Scientist: This site on a PqqD family protein from Sphingomonadales combines strands and helices, with hydrophobic side chains among charged ones. How can a binder cover the greasy parts while satisfying the polar groups beside them?

The target sequence is: MSAIEKCTSAFIETDVDDEVVIVGLDDGKFFSLKGTGQTIWKLIDGKRDRAAILDRLEDEFDAPRETLARDLDVFLGEIASAGFIQQFTA

The starting nanobody is: DVQLVESGGGLVQPGGSLRLSCVASGFTFSDHDMGWVRQAPGKGLEWVSEISKGGSITYADSVKGRFAISRDNAKNTLYLQMNRLKPEDTAVYYCARGEGEGLGMWYAGQGTQVTVSS

A model of the two together, with the target as the first chain:
Amino acid sequence: MSAIEKCTSAFIETDVDDEVVIVGLDDGKFFSLKGTGQTIWKLIDGKRDRAAILDRLEDEFDAPRETLARDLDVFLGEIASAGFIQQFTA
Amino acid sequence: DVQLVESGGGLVQPGGSLRLSCVASGFTFSDHDMGWVRQAPGKGLEWVSEISKGGSITYADSVKGRFAISRDNAKNTLYLQMNRLKPEDTAVYYCARGEGEGLGMWYAGQGTQVTVSS
Repeated sequence: MSAIEKCTSAFIETDVDDEVVIVGLDDGKFFSLKGTGQTIWKLIDGKRDRAAILDRLEDEFDAPRETLARDLDVFLGEIASAGFIQQFTA
Repeated sequence: DVQLVESGGGLVQPGGSLRLSCVASGFTFSDHDMGWVRQAPGKGLEWVSEISKGGSITYADSVKGRFAISRDNAKNTLYLQMNRLKPEDTAVYYCARGEGEGLGMWYAGQGTQVTVSS
């Protein structure tokens, strides 16, 4: 499983209060991230694969691993579809 | 392919009204929380209103009593009725879709400009 990388040429990132906003440069569509979504985004550093990210989420959040895995896959799917990360394949 | 297309913005005098629409496609509209987020010139994002898939509605204090959010699931459309508009309501208004429960992630469209000026 290869590490997950941000496609930094595809978006602008900014902080708004307690949220992170990621704006697509081509179409201006964006994601607003807080809670688990913000944590996942911060863990994408070009060095962690999916399993490494999930392990860190388990350390930080008191939720079942199955729930965290589902949330992670939703996040990665949406962000990859927007072109903001390299497509992750299991 | 998920798309959110906002419309209905424009130039309006203080005290006026506008109705924003957001036509959604590429997903099951009735299964998602929906909302409106705005960004004033040179400012950060501000949540305006949210309507959950179960029908619960919330508003920012700054718009309560003036704005009304609604959805028409048959038309895959989200609305924002904005009344008694003030210059501080000037912003780009984005339609937003919630991405999974508990995830804290919202996807937004390209936005529609609302300008309130005399």

Colleague: We can examine that one mutant at a time, comparing each with the baseline, the best design so far. All structures and binding effects here are computed, not measured. Numbering runs sequentially along each chain, with no antibody scheme.

Scientist: What would you anticipate from G104N in the binder?

Colleague: A large decline in predicted binding. The binder's Gly104 makes a backbone hydrogen bond with the backbone of target Lys34, and with Asn there, no reliable bound arrangement emerges. Asn has the same backbone groups, so that contact alone doesn't explain the loss.

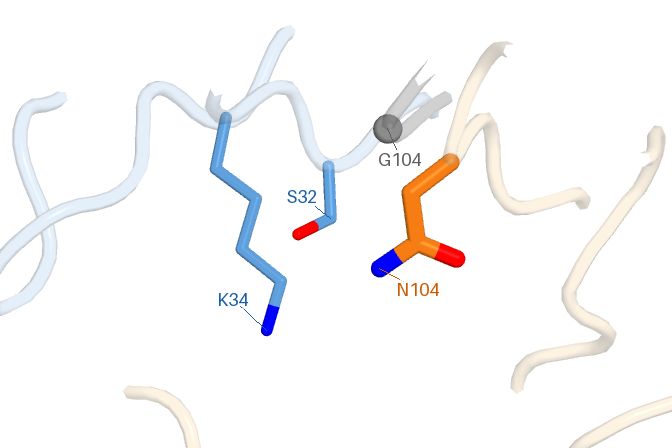
G104N is shown near target Ser32 and Lys34, with the old side chain gray, the new one orange and target residues blue. Dashes in these pictures mark polar contacts in a single prediction; the discussion ignores those that don't recur across predictions.

Scientist: Does W106V improve binding?

Colleague: No, it is predicted to be a severe regression. The binder's Trp106 pairs its backbone with that of target Ser32, whereas the Val mutant cannot be placed with confidence. The large indole may help support this stretch of the binder in a way that Val cannot.

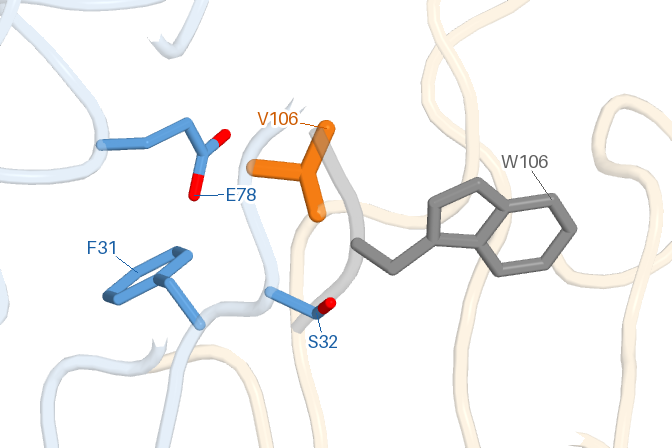
W106V is laid onto the earlier design's pose, beside target Phe31, Ser32 and Glu78.

Scientist: How does G104E alter the interaction?

Colleague: The modelled interaction is greatly diminished. Where Gly bonded to the backbone of target Lys34, Glu leaves no dependable complex to inspect. Added bulk, charge or reduced backbone freedom could be responsible. The starting design remains the baseline.

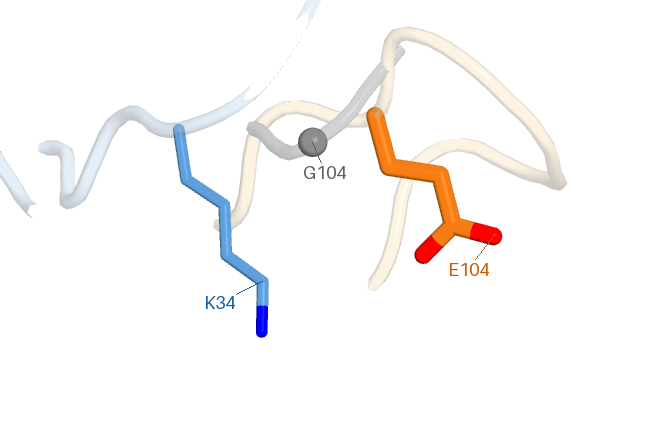
G104E is laid onto the earlier design's pose, next to target Lys34.

Scientist: Do G102E and Y107L together undermine what the baseline does well?

Colleague: No, they are predicted to build on it, and both carry forward. The binder's Gly102 only grazed target Thr36, and Glu102 just brushes Thr36 and Asp71. Its Tyr107 lay against target Lys29 and Phe31, while Leu107 keeps only Phe31, a suitable hydrophobic partner. Elsewhere, binder Leu45 gains contact with target Val16, and binder Trp106 settles against target Phe30 and Ser32. The benefit may come from this repacking, but neither mutation can be credited alone.

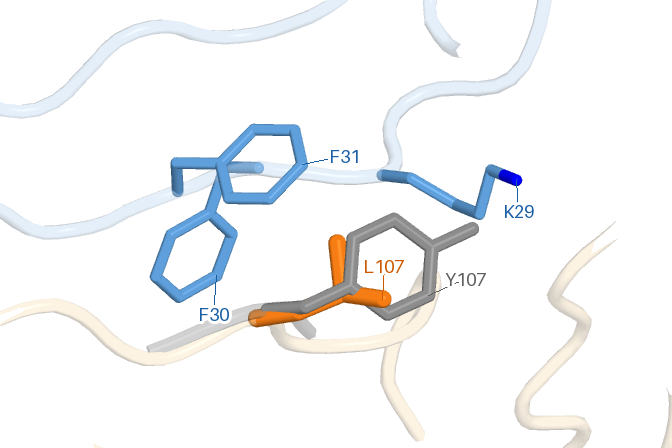
Y107L is shown with target Lys29, Phe30 and Phe31.

Scientist: What would you expect from G104N on this new baseline?

Colleague: An improvement in predicted binding, so Asn104 is kept. It preserves the backbone bond to target Lys34 and now also rests against that residue. Binder Glu101 gains contact with target Thr67, and both it and binder Glu102 gain backbone-mediated hydrogen bonds to target Asp71, although the recent Leu45 and Trp106 contacts go. The same mutation was very damaging in the starting design, so its effect evidently depends on binder position 102, 107 or both.

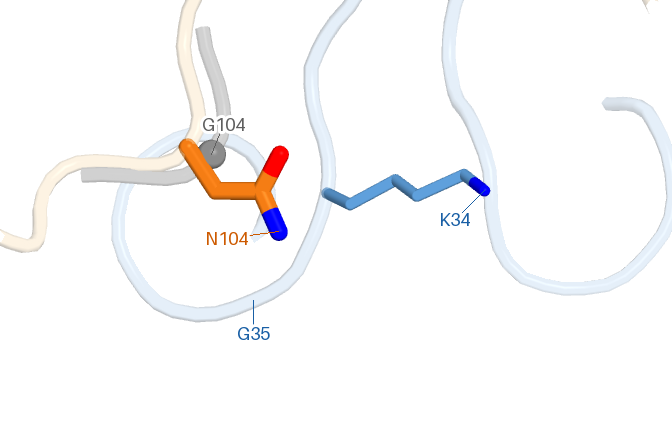
G104N is shown with target Lys34 and Gly35.

Scientist: Is E101H with E102Y an improvement?

Colleague: No, a predicted regression. The binder's Glu101 touched target Thr67 and formed a salt bridge with Arg70, despite lying near the like-charged Asp71. His101 holds no lasting contact. Binder Tyr102 retains a backbone hydrogen bond to target Thr36 and lies against Ala63 and Thr67, but loses the bond to Asp71. Losing the salt bridge plausibly matters, though the pair doesn't isolate it.

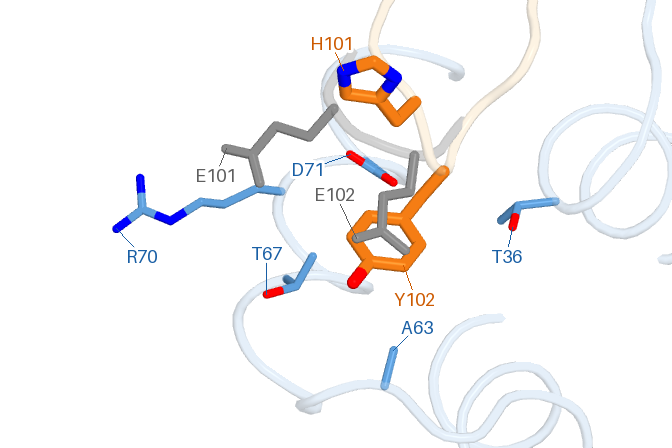
E101H and E102Y are shown with target Thr36, Ala63, Thr67, Arg70 and Asp71.

Scientist: What does E99M do to the interaction?

Colleague: It enhances the computed interaction and joins the baseline. The binder's Glu99 put a negative charge beside target Glu78. Met99 still touches Glu78 and also reaches target Phe31 and Val74, while binder Trp106 regains its packing against target Phe30 and Ser32. A flexible, neutral side chain probably both relieves repulsion and covers hydrophobic surface.

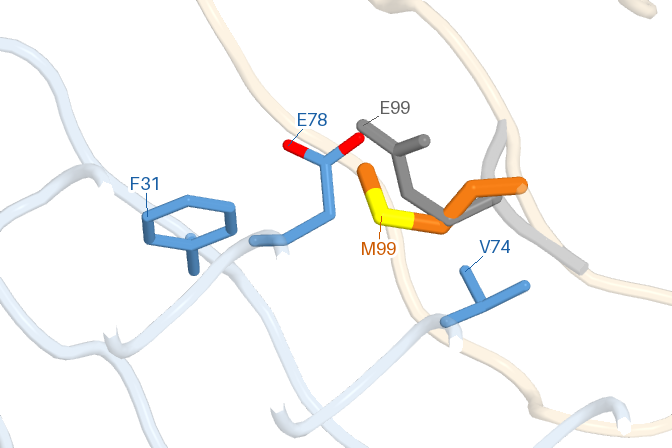
E99M is shown with target Phe31, Val74 and Glu78.

Scientist: Does M105I with L107K undermine the baseline?

Colleague: Yes, badly, according to the prediction. The binder's Met105 nestled among target Phe31, Leu33, Phe75 and Ile79, and its Leu107 also covered Phe31. The mutant has no trustworthy docking arrangement. Branching at 105 or a charge beside this greasy patch could each be at fault.

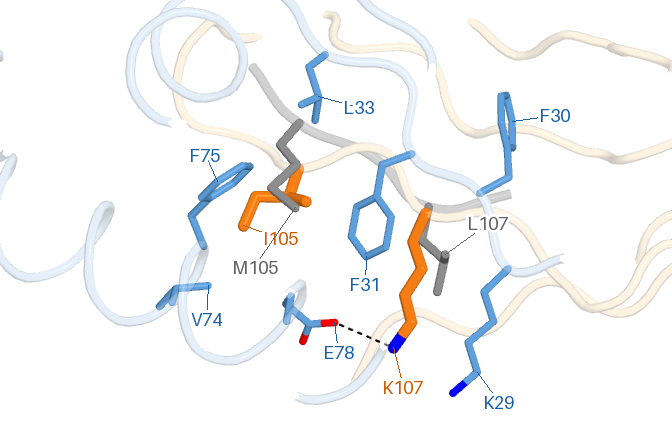
M105I and L107K are shown with target residues including Phe31, Leu33 and Phe75.

Scientist: What outcome would you anticipate for L103F?

Colleague: A steep decline in expected binding. The binder's Leu103 fits among target Thr36, Gly37, Asp71, Val74 and Phe75, with backbone hydrogen bonds to Gly37 and Asp71. With Phe, the binder's placement becomes uncertain. Both are hydrophobic, so the likely problem is fitting a larger, rigid ring between the target's helices.

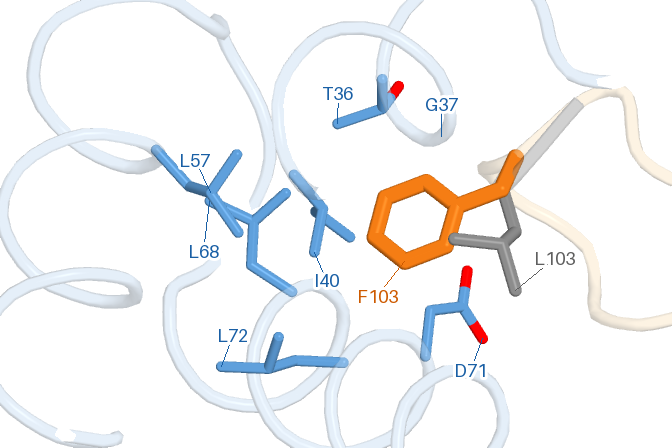
L103F is shown with target residues including Thr36, Gly37, Ile40 and Asp71.

Scientist: Does E102T with N104G bind any better?

Colleague: No, it is predicted to bind worse. Binder Thr102 adds hydrogen bonds to target Thr36 and Asp71, but returning to Gly104 gives up the packing against target Lys34, leaving only the backbone bond. Binder Leu103 also loses its contact with Thr36 and its bond to Asp71. Gains at one position apparently need not offset losses next door.

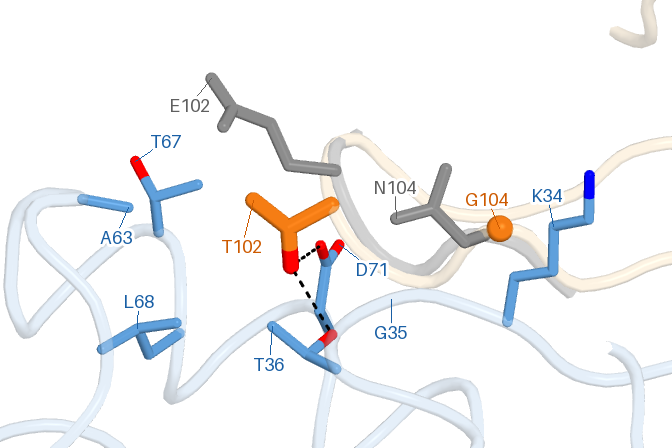
E102T and N104G are shown with target residues including Lys34, Thr36 and Asp71.

Scientist: How does E101R change the interaction?

Colleague: It sharply diminishes the modelled interaction. The binder's Glu101 paired with target Arg70, whereas Arg101 finds no stable partner and would presumably be repelled there. Binder Glu102 and Leu103 also lose their backbone bonds to target Asp71, and binder Met99 leaves target Val74.

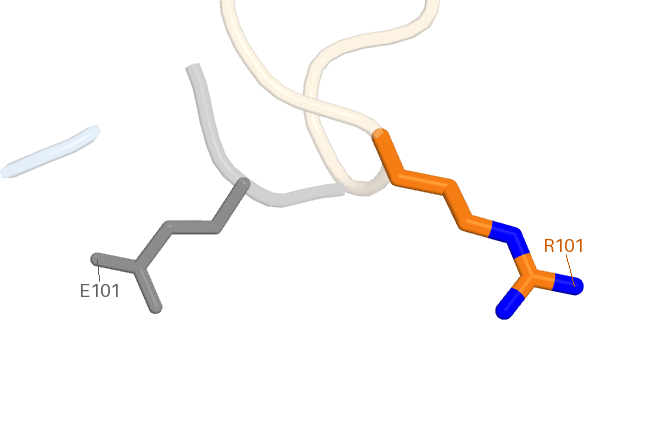
E101R is shown with the old binder laid onto the new pose and no target residue near enough to draw.

Scientist: Does N104I compromise what the baseline does well?

Colleague: Yes, predicted binding suffers greatly. Binder Ile104 keeps Asn's contacts with target Lys34 and even adds a backbone bond to Thr36. However, binder Leu103 loses its backbone pairing with target Gly37, while binder Met99 and Trp106 come away from target Phe31 and Phe30, respectively. Ile branches close to the backbone and may disfavor a local shape accessible to Gly and Asn.

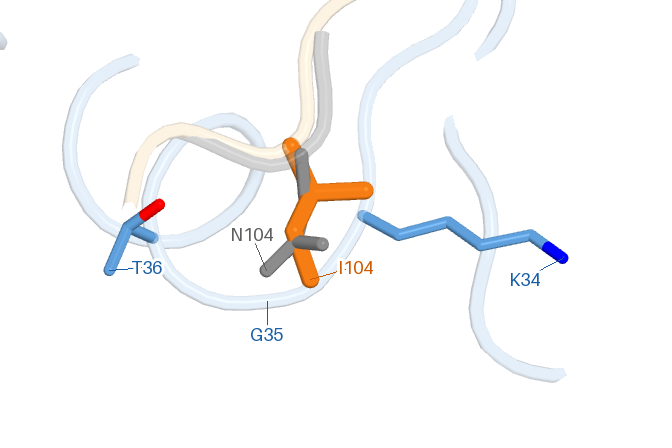
N104I is shown with target Lys34, Gly35 and Thr36.

Scientist: What would you expect from G100W with M105F?

Colleague: A large predicted decline. The binder's Gly100 only skimmed target Asp71 and Val74, while its Met105 sat in the hydrophobic patch around target Phe31 and Phe75. With both aromatic replacements, no convincing complex appears. Crowding is plausible, but it can't be assigned to either position.

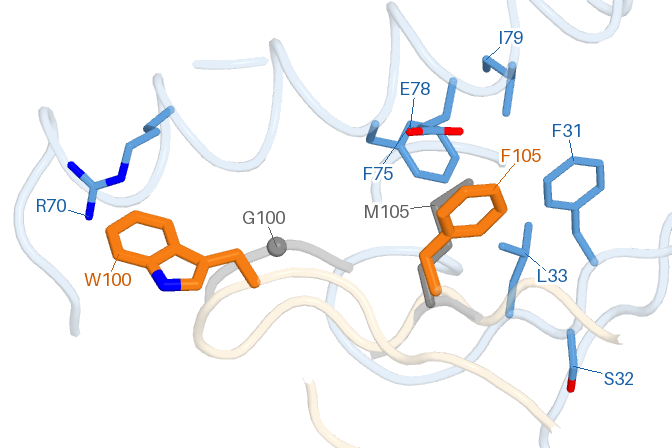
G100W and M105F are shown with target residues including Phe31, Leu33, Arg70 and Phe75.

Scientist: Does L103F with L107F represent an improvement?

Colleague: No, a major regression in computed binding. The binder's leucines sat by target Gly37 and Phe31, respectively, and the mutant has no well-defined placement. L103F was already very damaging alone, so this says little about Phe107, except that it offers no rescue.

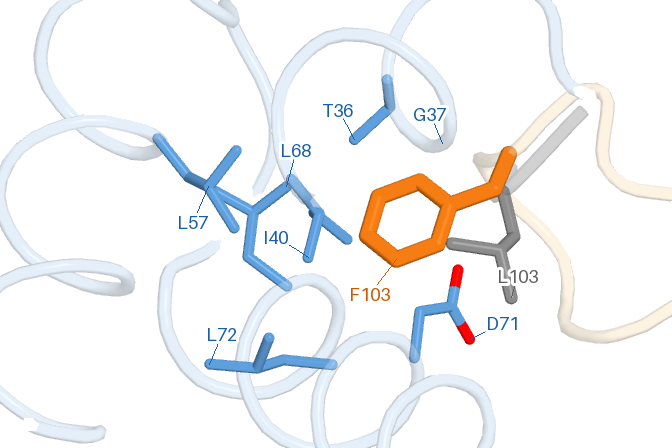
L103F is shown with target residues including Gly37, Ile40, Leu68 and Asp71.

Scientist: How does M105I alone affect the interaction?

Colleague: The predicted interaction is greatly diminished. The binder's fit against target Phe31, Leu33, Phe75 and Ile79 gives way to an uncertain complex even without L107K. Ile is hydrophobic and similar in size to Met, which suggests that this patch needs the reach and flexibility of an unbranched chain.

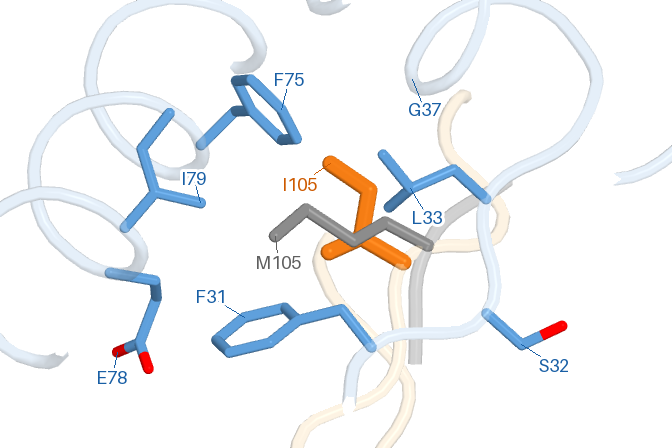
M105I is shown with target residues including Phe31, Leu33, Phe75 and Ile79.

Scientist: Do E101N and L103H undermine the baseline?

Colleague: Yes, severely, in the prediction. Neither new residue stays in touch with the target, so the salt bridge to target Arg70 and the leucine's packing between the helices both disappear. Binder Glu102 loses its backbone bonds and sits near the like charge of target Asp71, and binder Met105 loses target Ile79. A new contact between binder Asn104 and target Gly35 seems little compensation. Either mutation could drive the loss.

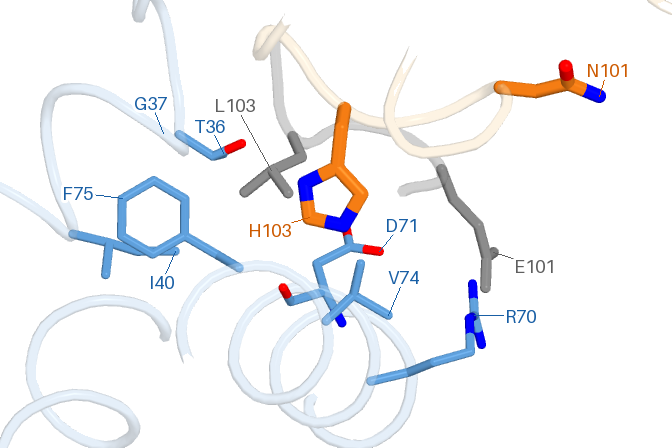
E101N and L103H are shown with target residues including Gly37, Arg70, Asp71 and Phe75.

Scientist: What would you anticipate from E101P?

Colleague: A large drop in modelled binding. Pro101 gives up Glu's contacts with target Thr67, Arg70 and Asp71, and the neighboring binder residues lose the same contacts as with E101R. Proline lacks both the charge and a backbone NH. Similar losses from such different replacements suggest that Glu101 helps hold this segment against the target helix.

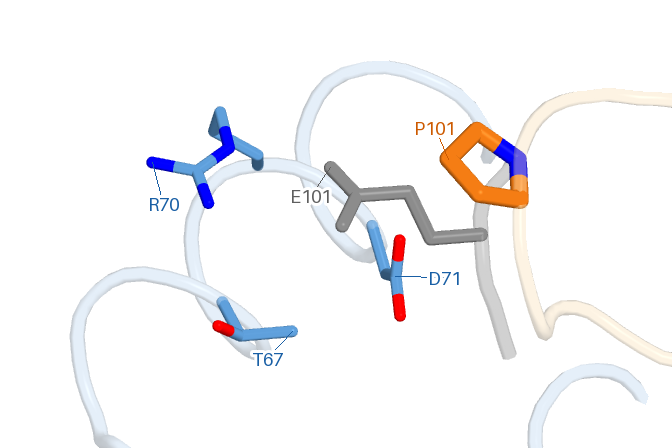
E101P is shown with target Thr67, Arg70 and Asp71.

Scientist: Does E102N improve binding?

Colleague: No, predicted binding is about the same, and the baseline keeps Glu102. Binder Asn102 preserves the backbone hydrogen bonds to target Thr36 and Asp71, suggesting that the negative charge is dispensable here. Binder Met99 and Trp106 lose some packing without an evident cost.

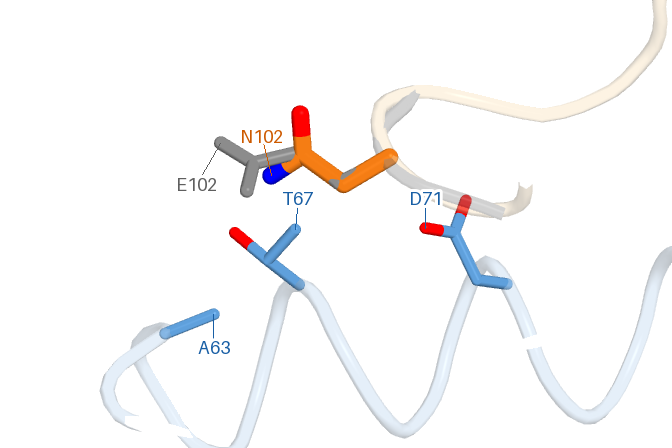
E102N is shown with target Ala63, Thr67 and Asp71.

Scientist: Which design comes out best overall?

Colleague: The one carrying E99M, G102E, G104N and Y107L. It is predicted to bind far better than the start, with a confidently modelled interface.

Its sequence is: DVQLVESGGGLVQPGGSLRLSCVASGFTFSDHDMGWVRQAPGKGLEWVSEISKGGSITYADSVKGRFAISRDNAKNTLYLQMNRLKPEDTAVYYCARGMGEELNMWLAGQGTQVTVSS

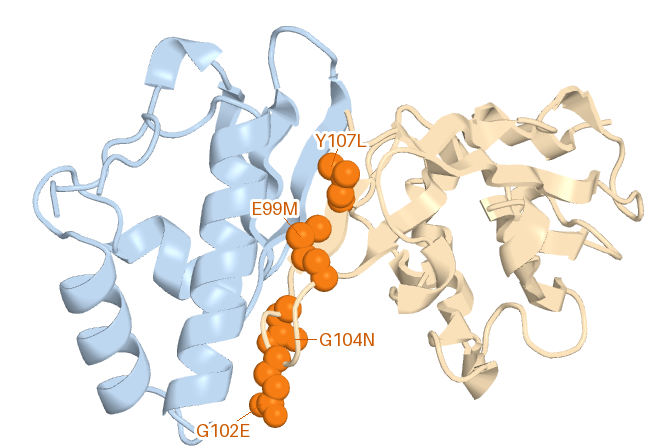
The whole final complex is shown with the target pale blue, the binder pale orange and side chains that differ from the start as orange spheres.

Scientist: What does this target want from a binder, then?

Colleague: The predictions favor backbone pairing supported by closely fitted hydrophobic side chains. Binder Leu103, Asn104, Trp106 and Ala108 bond to the backbones of target Gly37, Lys34, Ser32 and Phe30, respectively. The binder's Leu103 fits between the helices, its flexible Met105 reaches the patch around target Leu33 and Phe75, and its Met99 and Leu107 cover target Phe31. Around these, binder Glu101 pairs with target Arg70, and binder Arg97 with target Glu78.

Within the binder, the predictions accept Glu or Asn at 102, prefer Trp over Val at 106, and favor Asn at 104 only once G102E and Y107L are present. They argue against an acid at 99, losing the acid at 101, a ring at 103, and the branching of Ile at 104 or 105.